# A nanobody against a Sphingomonas DUF4154 protein

How does a binder grip a surface where exposed nonpolar side chains lie beside positive charges and open backbone? This site on a DUF4154 domain-containing protein from Sphingomonas offers all three: methionine and leucine on a helix, with arginines and a lysine nearby. All structures and binding outcomes here are computational estimates, and none has been measured.

Target sequence: MPAAIVFEPNNTSSLAEASAIERAVGSGISIGNATIRTRRVPVTALDSLKGYRVAFVTTGTRADYDQIAAVATRHGVVTITSDRSCVLTARCVVGIENGTRVQITVSRSAARAVKARFGSAFLMLVKEI

Starting nanobody: QVQLQESGGGLVQAGGSLRLSCAASGTTVSTNKMGWYRQAPGKEREFVATINTDGDTRYADSVKGRFTISRDNAKNTVYLQMNSLKPEDTAVYYCAVRALAPWSSRYWGIYWGQGTQVTVSS

Predicted starting complex, target first:
């Protein structure tokens, strides 16, 4: 099962973040009968998100958050970000922040827009906004 | 060590009421997200209700208007008032708390009680 990594080709920090996500996933993560693998999707080819259920959104794509959110909503794609502002503005669904404690935040309205379904135990762990 | 003890389950006729209690130790109900979940035979455990640290509550659609989650900070206890009970409410009900994992101060974990049986007969 592919997961998209949305990046800006002309932004070095976006490329570095994409590489870090690829390293964290490695050759794939097995979940049940599926292996989750990453594939890069440049902001110039967002129509490719149609084939994904999950997309990591790099912070270097901040200028394109509205377009990314529109495409994600159209195709029911759950977006994951490390940028709190994307979640607070309901342009991303899930945010992961590495502070003193790891905090996972979910935008209720963005989750509804993409028709996300989360396991009930996951919702105990997150902060909904 | 976080421990949750549920009580108040039992057999009740449809249309009846029950109040479940969850006494917490090793954690504080006023400073942690608390919840109630349930599991019917052959089904996955499902969300019923949560109460956040600021007092914000959320309910599954199937129980809205009938169930109320609340807490008593002085007794370190969370409650689930269940009214207008239906046979489909029959399940084992679990109390849950989000608290720091025992192996790290950086990560959250979920601690569960042992559960209390609620049986609603028609």
């Amino acid at each position: 099962m592919p997961a998209a990594i949305v990046f800006e080709p002309n932004n070095t920090s976006s490329l570095a973040e994409a590489s870090a996500i690829e390293r964290a996933v490695g050759s794939g993560i097995s979940i049940g009968n599926a292996t989750i693998r990453t594939r890069r999707v440049p902001v110039t080819a967002l129509d490719s998100l149609k084939g994904y259920r999950v997309a990591f959104v790099t912070t270097g794509t901040r200028a394109d958050y509205d377009q990314i959110a529109a495409v994600a909503t159209r195709h029911g794609v759950v977006t994951i970000t490390s940028d709190r502002s994307c979640v607070l503005t309901a342009r991303c669904v899930v945010g992961i922040e590495n502070g003193t404690r790891v905090q996972i935040t979910v935008s209720r309205s963005a989750a509804r827009a993409v028709k996300a379904r989360f396991g009930s135990a996951f919702l105990m762990l997150v902060k909904e906004i | 060590q976080v421990q949750l003890q549920e009580s108040g389950g039992g057999l009740v006729q449809a249309g009846g009421s029950l109040r479940l209690s969850c006494a917490a130790s090793g954690t504080t109900v006023s400073t942690n997200k608390m919840g109630w979940y349930r599991q019917a035979p052959g089904k996955e455990r499902e969300f019923v209700a949560t109460i956040n640290t600021d007092g914000d509550t959320r309910y599954a659609d199937s129980v809205k208007g009938r169930f109320t989650i609340s807490r008593d900070n002085a007794k370190n206890t969370v409650y689930l008032q269940m009214n207008s009970l239906k046979p489909e409410d029959t399940a084992v009900y679990y109390c849950a708390v989000r608290a720091l994992a025992p192996w790290s101060s950086r990560y959250w974990g979920i601690y569960w009680g042992q559960g209390t049986q609620v049986t609603v007969s028609s």

Numbering runs sequentially along each chain rather than by an antibody scheme. Target residues are labelled as such, and all others belong to the binder. Each trial edits the incumbent, the best design so far.

## CDR3 along the target's loop and helix

Trial 1 combines W108->Y and G109->T in CDR3. W108 rests against target R101, and G109 grazes target L125. Introduced into the binder, the pair improves predicted affinity, and both edits enter the incumbent. Y108 and T109 keep the same partners, so the contacts explain little, and neither edit can take sole credit.

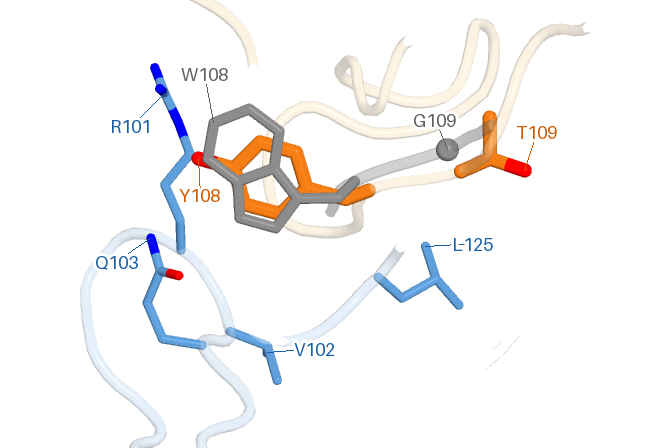
W108->Y and G109->T near target R101, V102, Q103 and L125, with old side chains gray, new ones orange and target residues blue. These views use one predicted model apiece and draw its polar contacts as dashes; some don't hold up in repeat predictions, and the text doesn't count them.

Trial 2 makes G55->D in CDR2 and S105->T in CDR3. G55 has no stable partner, while the backbone of S105 hydrogen-bonds to target R101. Predicted affinity is retained, and the incumbent stands. D55 also finds no partner, and T105 only brushes target T100 and R101, suggesting that the hydrogen bond is dispensable.

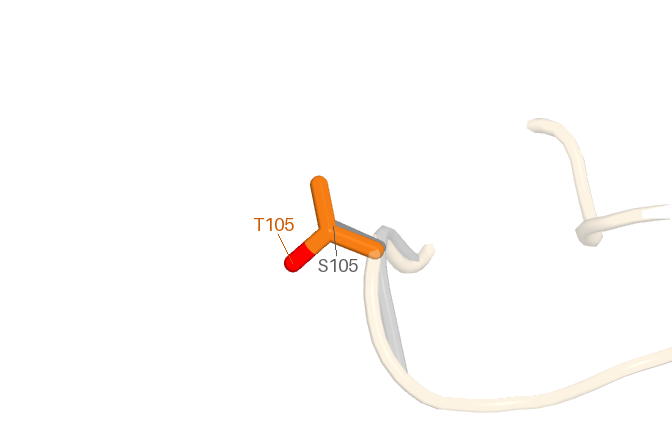
S105->T, with no target residue close enough to be drawn.

Trial 3 pairs R98->L with S105->D. Besides the S105 bond, this concerns R98, which lies against target M124 and L125 and hydrogen-bonds to the latter's backbone. The modelled consequence for complex formation is a loss, and the edits are dropped. Neither new residue holds a contact, the binder shifts, and R58 leaves target R108. Leucine's inability to donate a side-chain hydrogen bond is a plausible cause, though D105 may contribute.

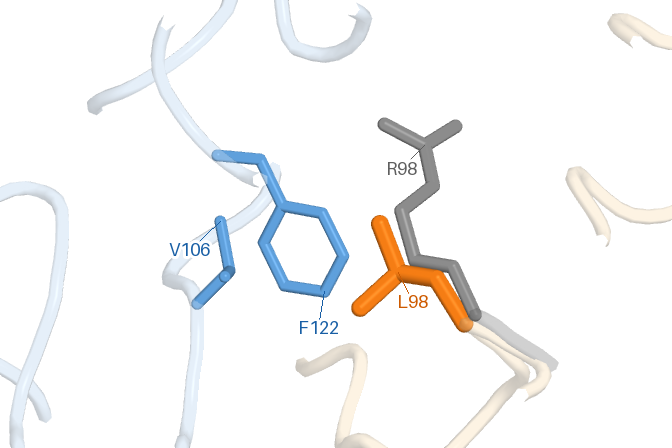
R98->L with target V106 and F122, the old binder superposed on the new pose.

Trial 4 is Y107->F, at a ring that leans on target V102. The edit conserves predicted affinity and is not adopted. F107 makes the same contact, so the hydroxyl appears unnecessary beside this nonpolar partner.

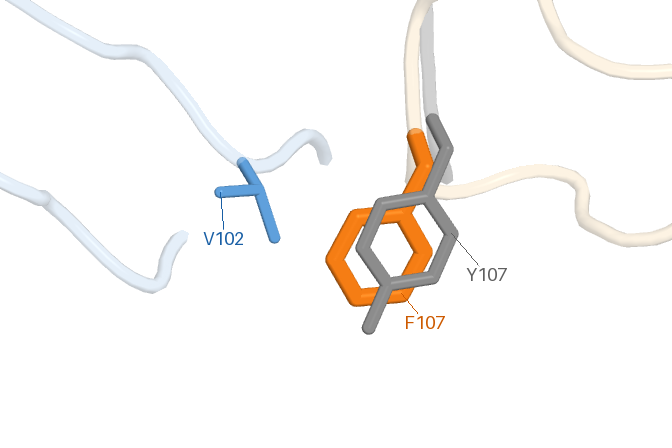
Y107->F beside target V102.

Trial 5 combines V97->P, at a residue skimming target M124, with Y107->W, at the ring on target V102. Predicted affinity is greatly diminished, and the incumbent stays. No reliable pose emerges, so new contacts cannot be read. Proline may distort the base of CDR3, or tryptophan may be too bulky.

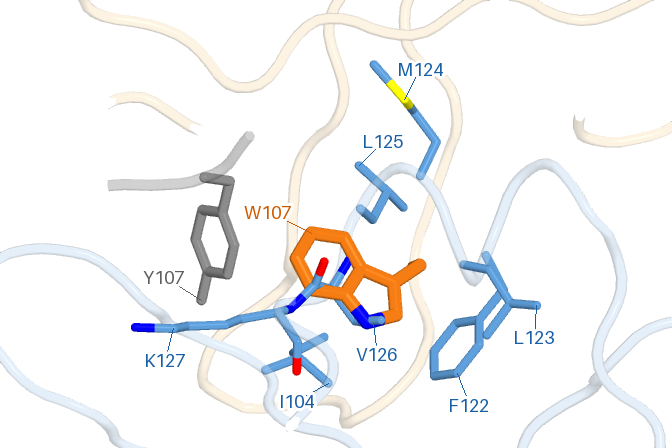
Y107->W in the variant overlaid on the earlier pose, with target I104 and F122 through K127.

Trial 6 makes L100->G and Y108->E, replacing two residues that press against target R101. The computed consequence for binding is a loss, and both edits are discarded. E108 forms a salt bridge with that arginine, but G100 hardly reaches it, and R106 loses a hydrogen bond to the backbone of target T100. The bridge may not repay the cost of stripping water from a carboxylate near nonpolar residues.

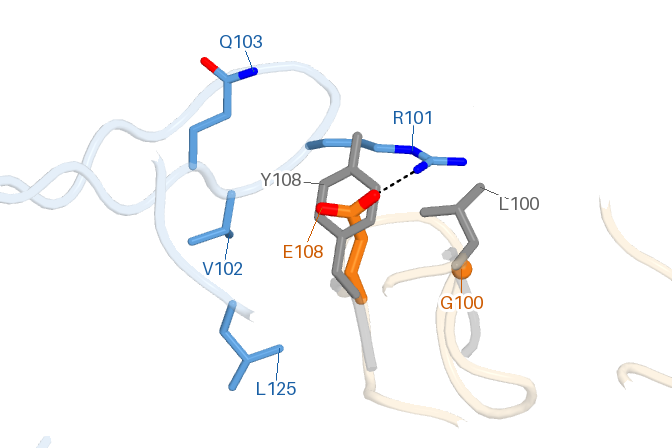
Y108->E and L100->G near target R101, V102, Q103 and L125.

## CDR2 and the segment after the helix

Trial 7 is N52->E, at a CDR2 position with no lasting target contact. The edit improves predicted affinity and joins the incumbent. E52 lightly touches target V126 and K127, and R98 moves its hydrogen bond from the backbone of target L125 to that of V126. A long acidic side chain probably suits the nearby lysine, although no salt bridge appears.

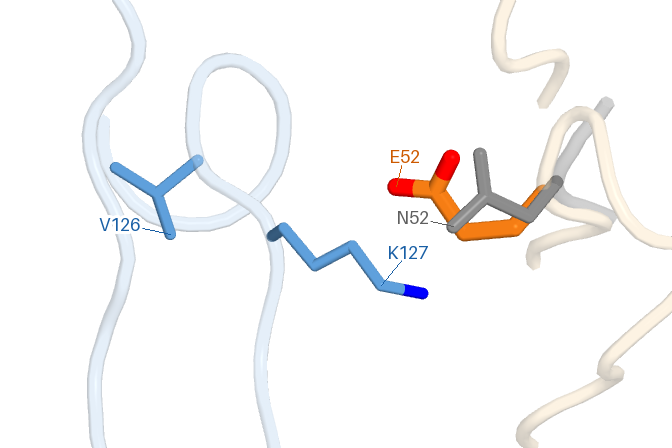
N52->E beside target V126 and K127.

## The CDR3 flank, from helix to loop

Trial 8 revisits Y107->F, over target V102, together with I110->V, where isoleucine covers target A121, M124 and L125. Predicted affinity improves over the incumbent, and both edits are kept. F107 holds its contact, V110 retains target M124 and L125, and framework W112 now settles on target A121. Since Y107->F alone was neutral in an earlier background, the likelier contributor is valine, perhaps by letting the helix sit closer to W112.

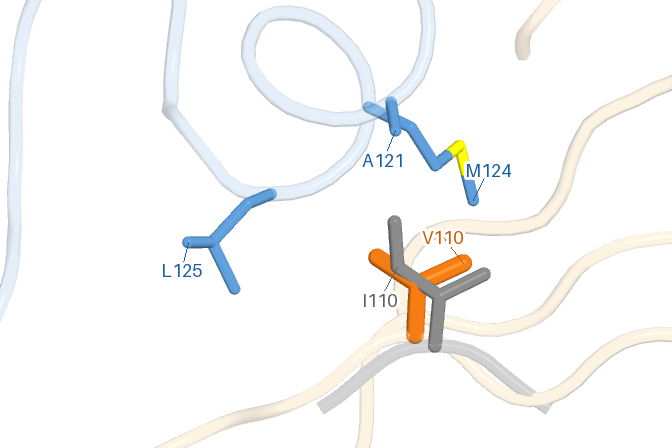
I110->V against target A121, M124 and L125.

Trial 9 pairs L100->G with R106->G. L100 lies on target R101, while R106 hydrogen-bonds to target N98 and the backbone of target G99, and pairs backbone to backbone with target V102. The modelled result is a loss of affinity, so the incumbent remains. G100 scarcely meets its partner, and G106 keeps only the backbone pairing. Losing arginine's hydrogen bonds probably matters, and two glycines may loosen the loop.

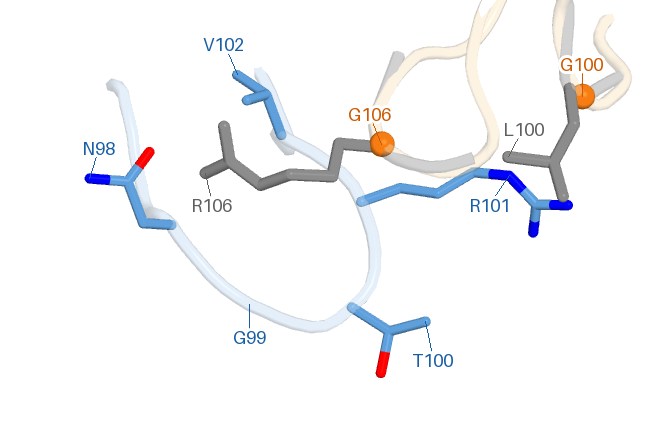
R106->G and L100->G beside target N98, G99, T100, R101 and V102.

Trial 10 makes R106->W and V110->E, replacing the arginine bonded to the target loop and the valine on target M124 and L125. The pair severely compromises predicted affinity and is dropped. The model finds no trustworthy pose. Tryptophan cannot reproduce arginine's hydrogen bonding, and glutamate would put charge against a nonpolar patch, so either could be responsible.

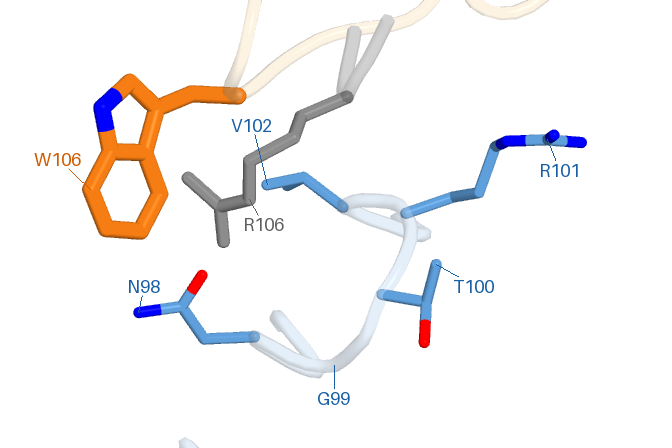
R106->W in the variant overlaid on the earlier pose, with target N98 through V102.

Trial 11 is F107->V, shrinking the side chain that rests on target V102. Predicted affinity is retained, and F107 stays. Valine only grazes its partner, which suggests that this packing contributes little.

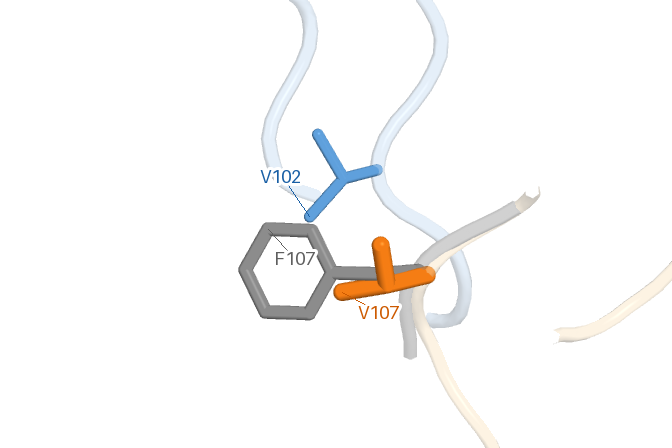
F107->V beside target V102.

## Around the target's exposed backbone

Trial 12 combines E52->D, at the glutamate near target V126 and K127, with R106->S, at the arginine bonded to target N98, G99 and V102. The predicted consequence is a large loss of binding, and neither edit survives. D52 falls out of contact. S106 keeps the backbone pairing but exchanges the other bonds for one to the backbone of target T100. R98 gains packing on target M124 but loses its bond to target V126, and K33 in CDR1 loses one to the backbone of target M124. Both new side chains may simply be too short.

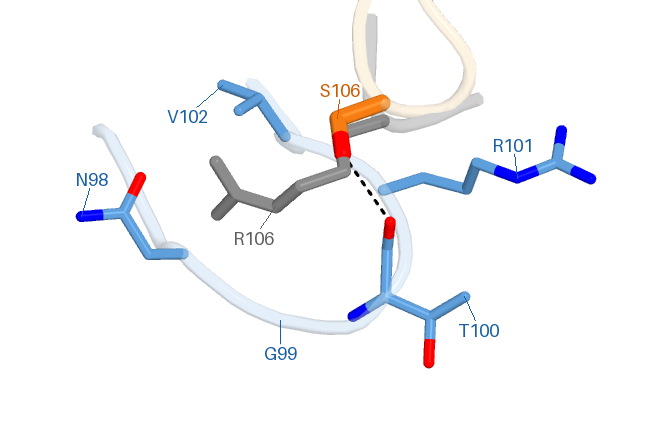
R106->S near target N98, G99, T100, R101 and V102.

Trial 13 is V97->Y, at the residue that skims target M124. The edit greatly compromises predicted affinity and is rejected. Y97 touches no more than valine did, but its surroundings change. D54 gains a salt bridge with target K127, while R98 packs on target M124 and bonds to target L125 instead of V126. K33 loses its bond to target M124. The large ring probably disturbs the base of CDR3.

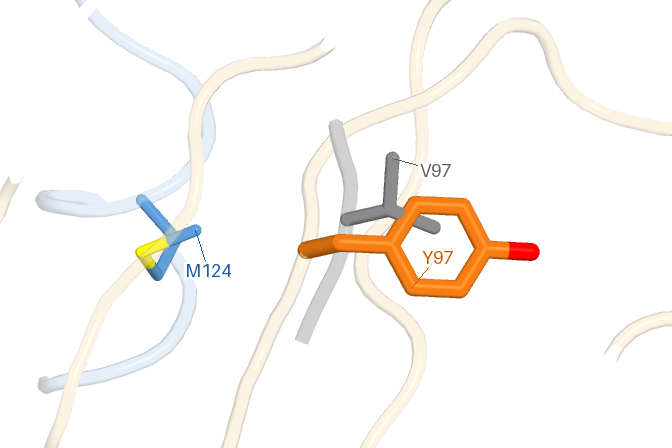
V97->Y near target M124.

Trial 14 is E52->H, replacing the light contact with target V126 and K127. Predicted affinity is diminished, so E52 stays. Histidine packs against the lysine, but the R98 bond reverts from target V126 to L125. With asparagine also less favored here, negative charge at sufficient reach seems more useful than packing.

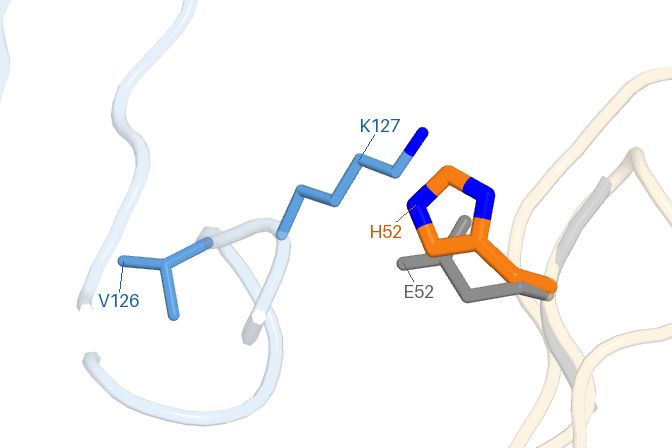
E52->H beside target V126 and K127.

## The charged rim

Trial 15 pairs G55->D, at a position without contacts, with L100->E, at the leucine on target R101. The model shows no appreciable difference in binding, and the incumbent stands. D55 stays unengaged, while E100 forms a salt bridge with the arginine. At an exposed edge, water probably competes well enough to cancel the benefit.

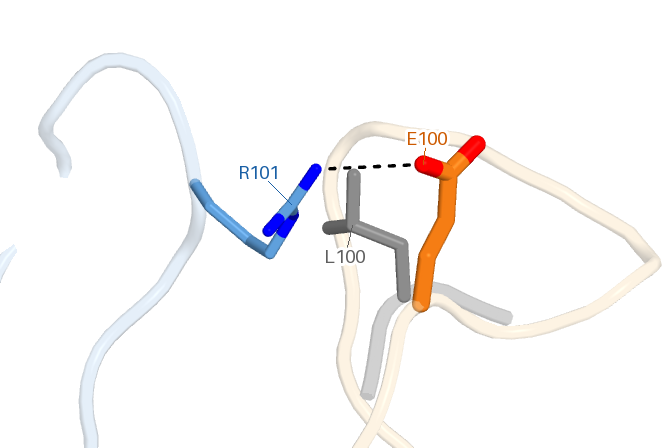
L100->E beside target R101.

Trial 16 is Y108->L, removing the ring that lies on target R101. The edit conserves predicted affinity and is not carried forward. L108 instead brushes target V102 and L125, so an aromatic ring appears optional if the replacement suits these nonpolar neighbors.

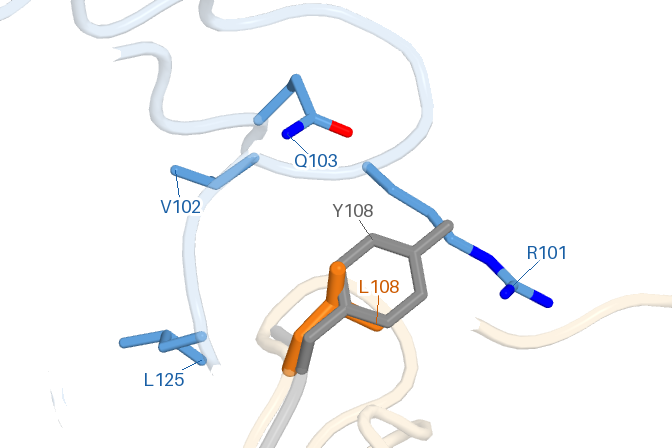
Y108->L among target R101, V102, Q103 and L125.

Trial 17 combines D54->N and S105->T. D54 in CDR2 just reaches target K127, and the S105 backbone bonds to target R101. Predicted affinity is diminished, and both edits are dropped. N54 loses contact, T105 merely grazes target T100 and R101, and the R98 bond again slips from target V126 to L125. Because S105->T was tolerated in trial 2, the lost charge is the likelier cause, though it is not tested alone.

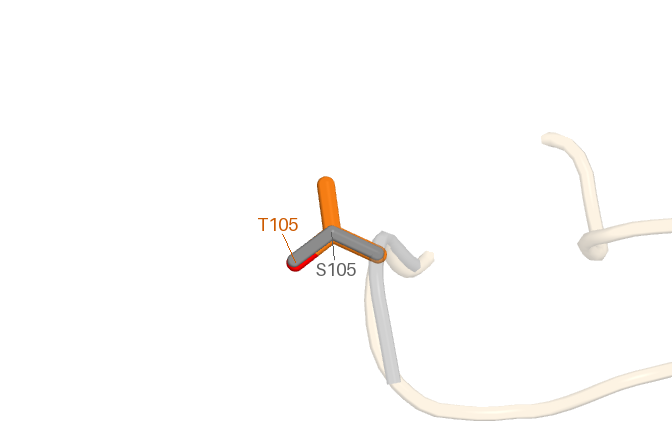
S105->T, shown without target residues because none is close enough.

Trial 18 makes L100->G alone, removing the side chain on target R101. Predicted binding is essentially unchanged, and the incumbent stays. G100 hardly touches the arginine, and R106 loses its bond to target N98, so neither contact seems essential. This points to Y108->E and R106->G in trials 6 and 9, although their effects could depend on the accompanying glycine.

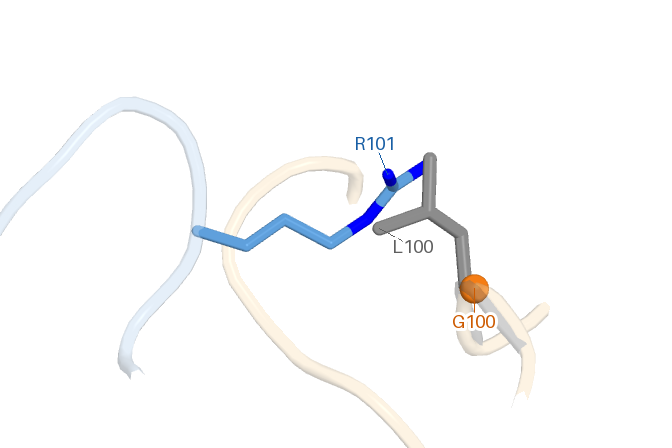
L100->G beside target R101.

## What the target wants

The best design comes from trial 8 and carries N52->E, Y107->F, W108->Y, G109->T and I110->V. Its modelled interface is confident, and its predicted binding is far better than that of the starting nanobody.

Final design: QVQLQESGGGLVQAGGSLRLSCAASGTTVSTNKMGWYRQAPGKEREFVATIETDGDTRYADSVKGRFTISRDNAKNTVYLQMNSLKPEDTAVYYCAVRALAPWSSRFYTVYWGQGTQVTVSS

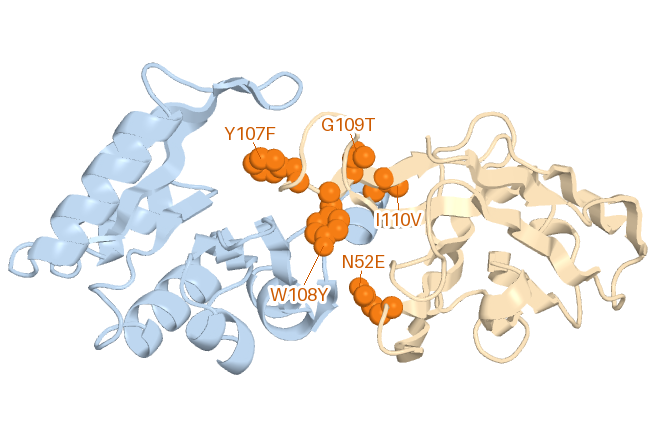
The final complex, with the target pale blue, the binder pale orange and the changed side chains as orange spheres.

The predictions favor nonpolar cover for target A121, M124 and L125, supplied by Y37, A96, a compact V110 and W112. They also favor long hydrogen-bond donors aimed at exposed backbone: K33 at target L123, M124 and V126, R98 at target V126, and R106 at target G99. The bond from R98 to target V126 repeatedly disappears in variants predicted to bind less well, although that does not prove cause. Near target K127, acidic residues are preferred, with glutamate at 52 and probably aspartate at 54.

Position 100 is permissive, and 107 and 108 accept smaller nonpolar side chains. The predictions argue against bulk at 97 and, less certainly because these edits came in pairs, against proline at 97, replacing R98 or R106, and acids at 108 or 110. Added salt bridges to target R101 bring no predicted gain.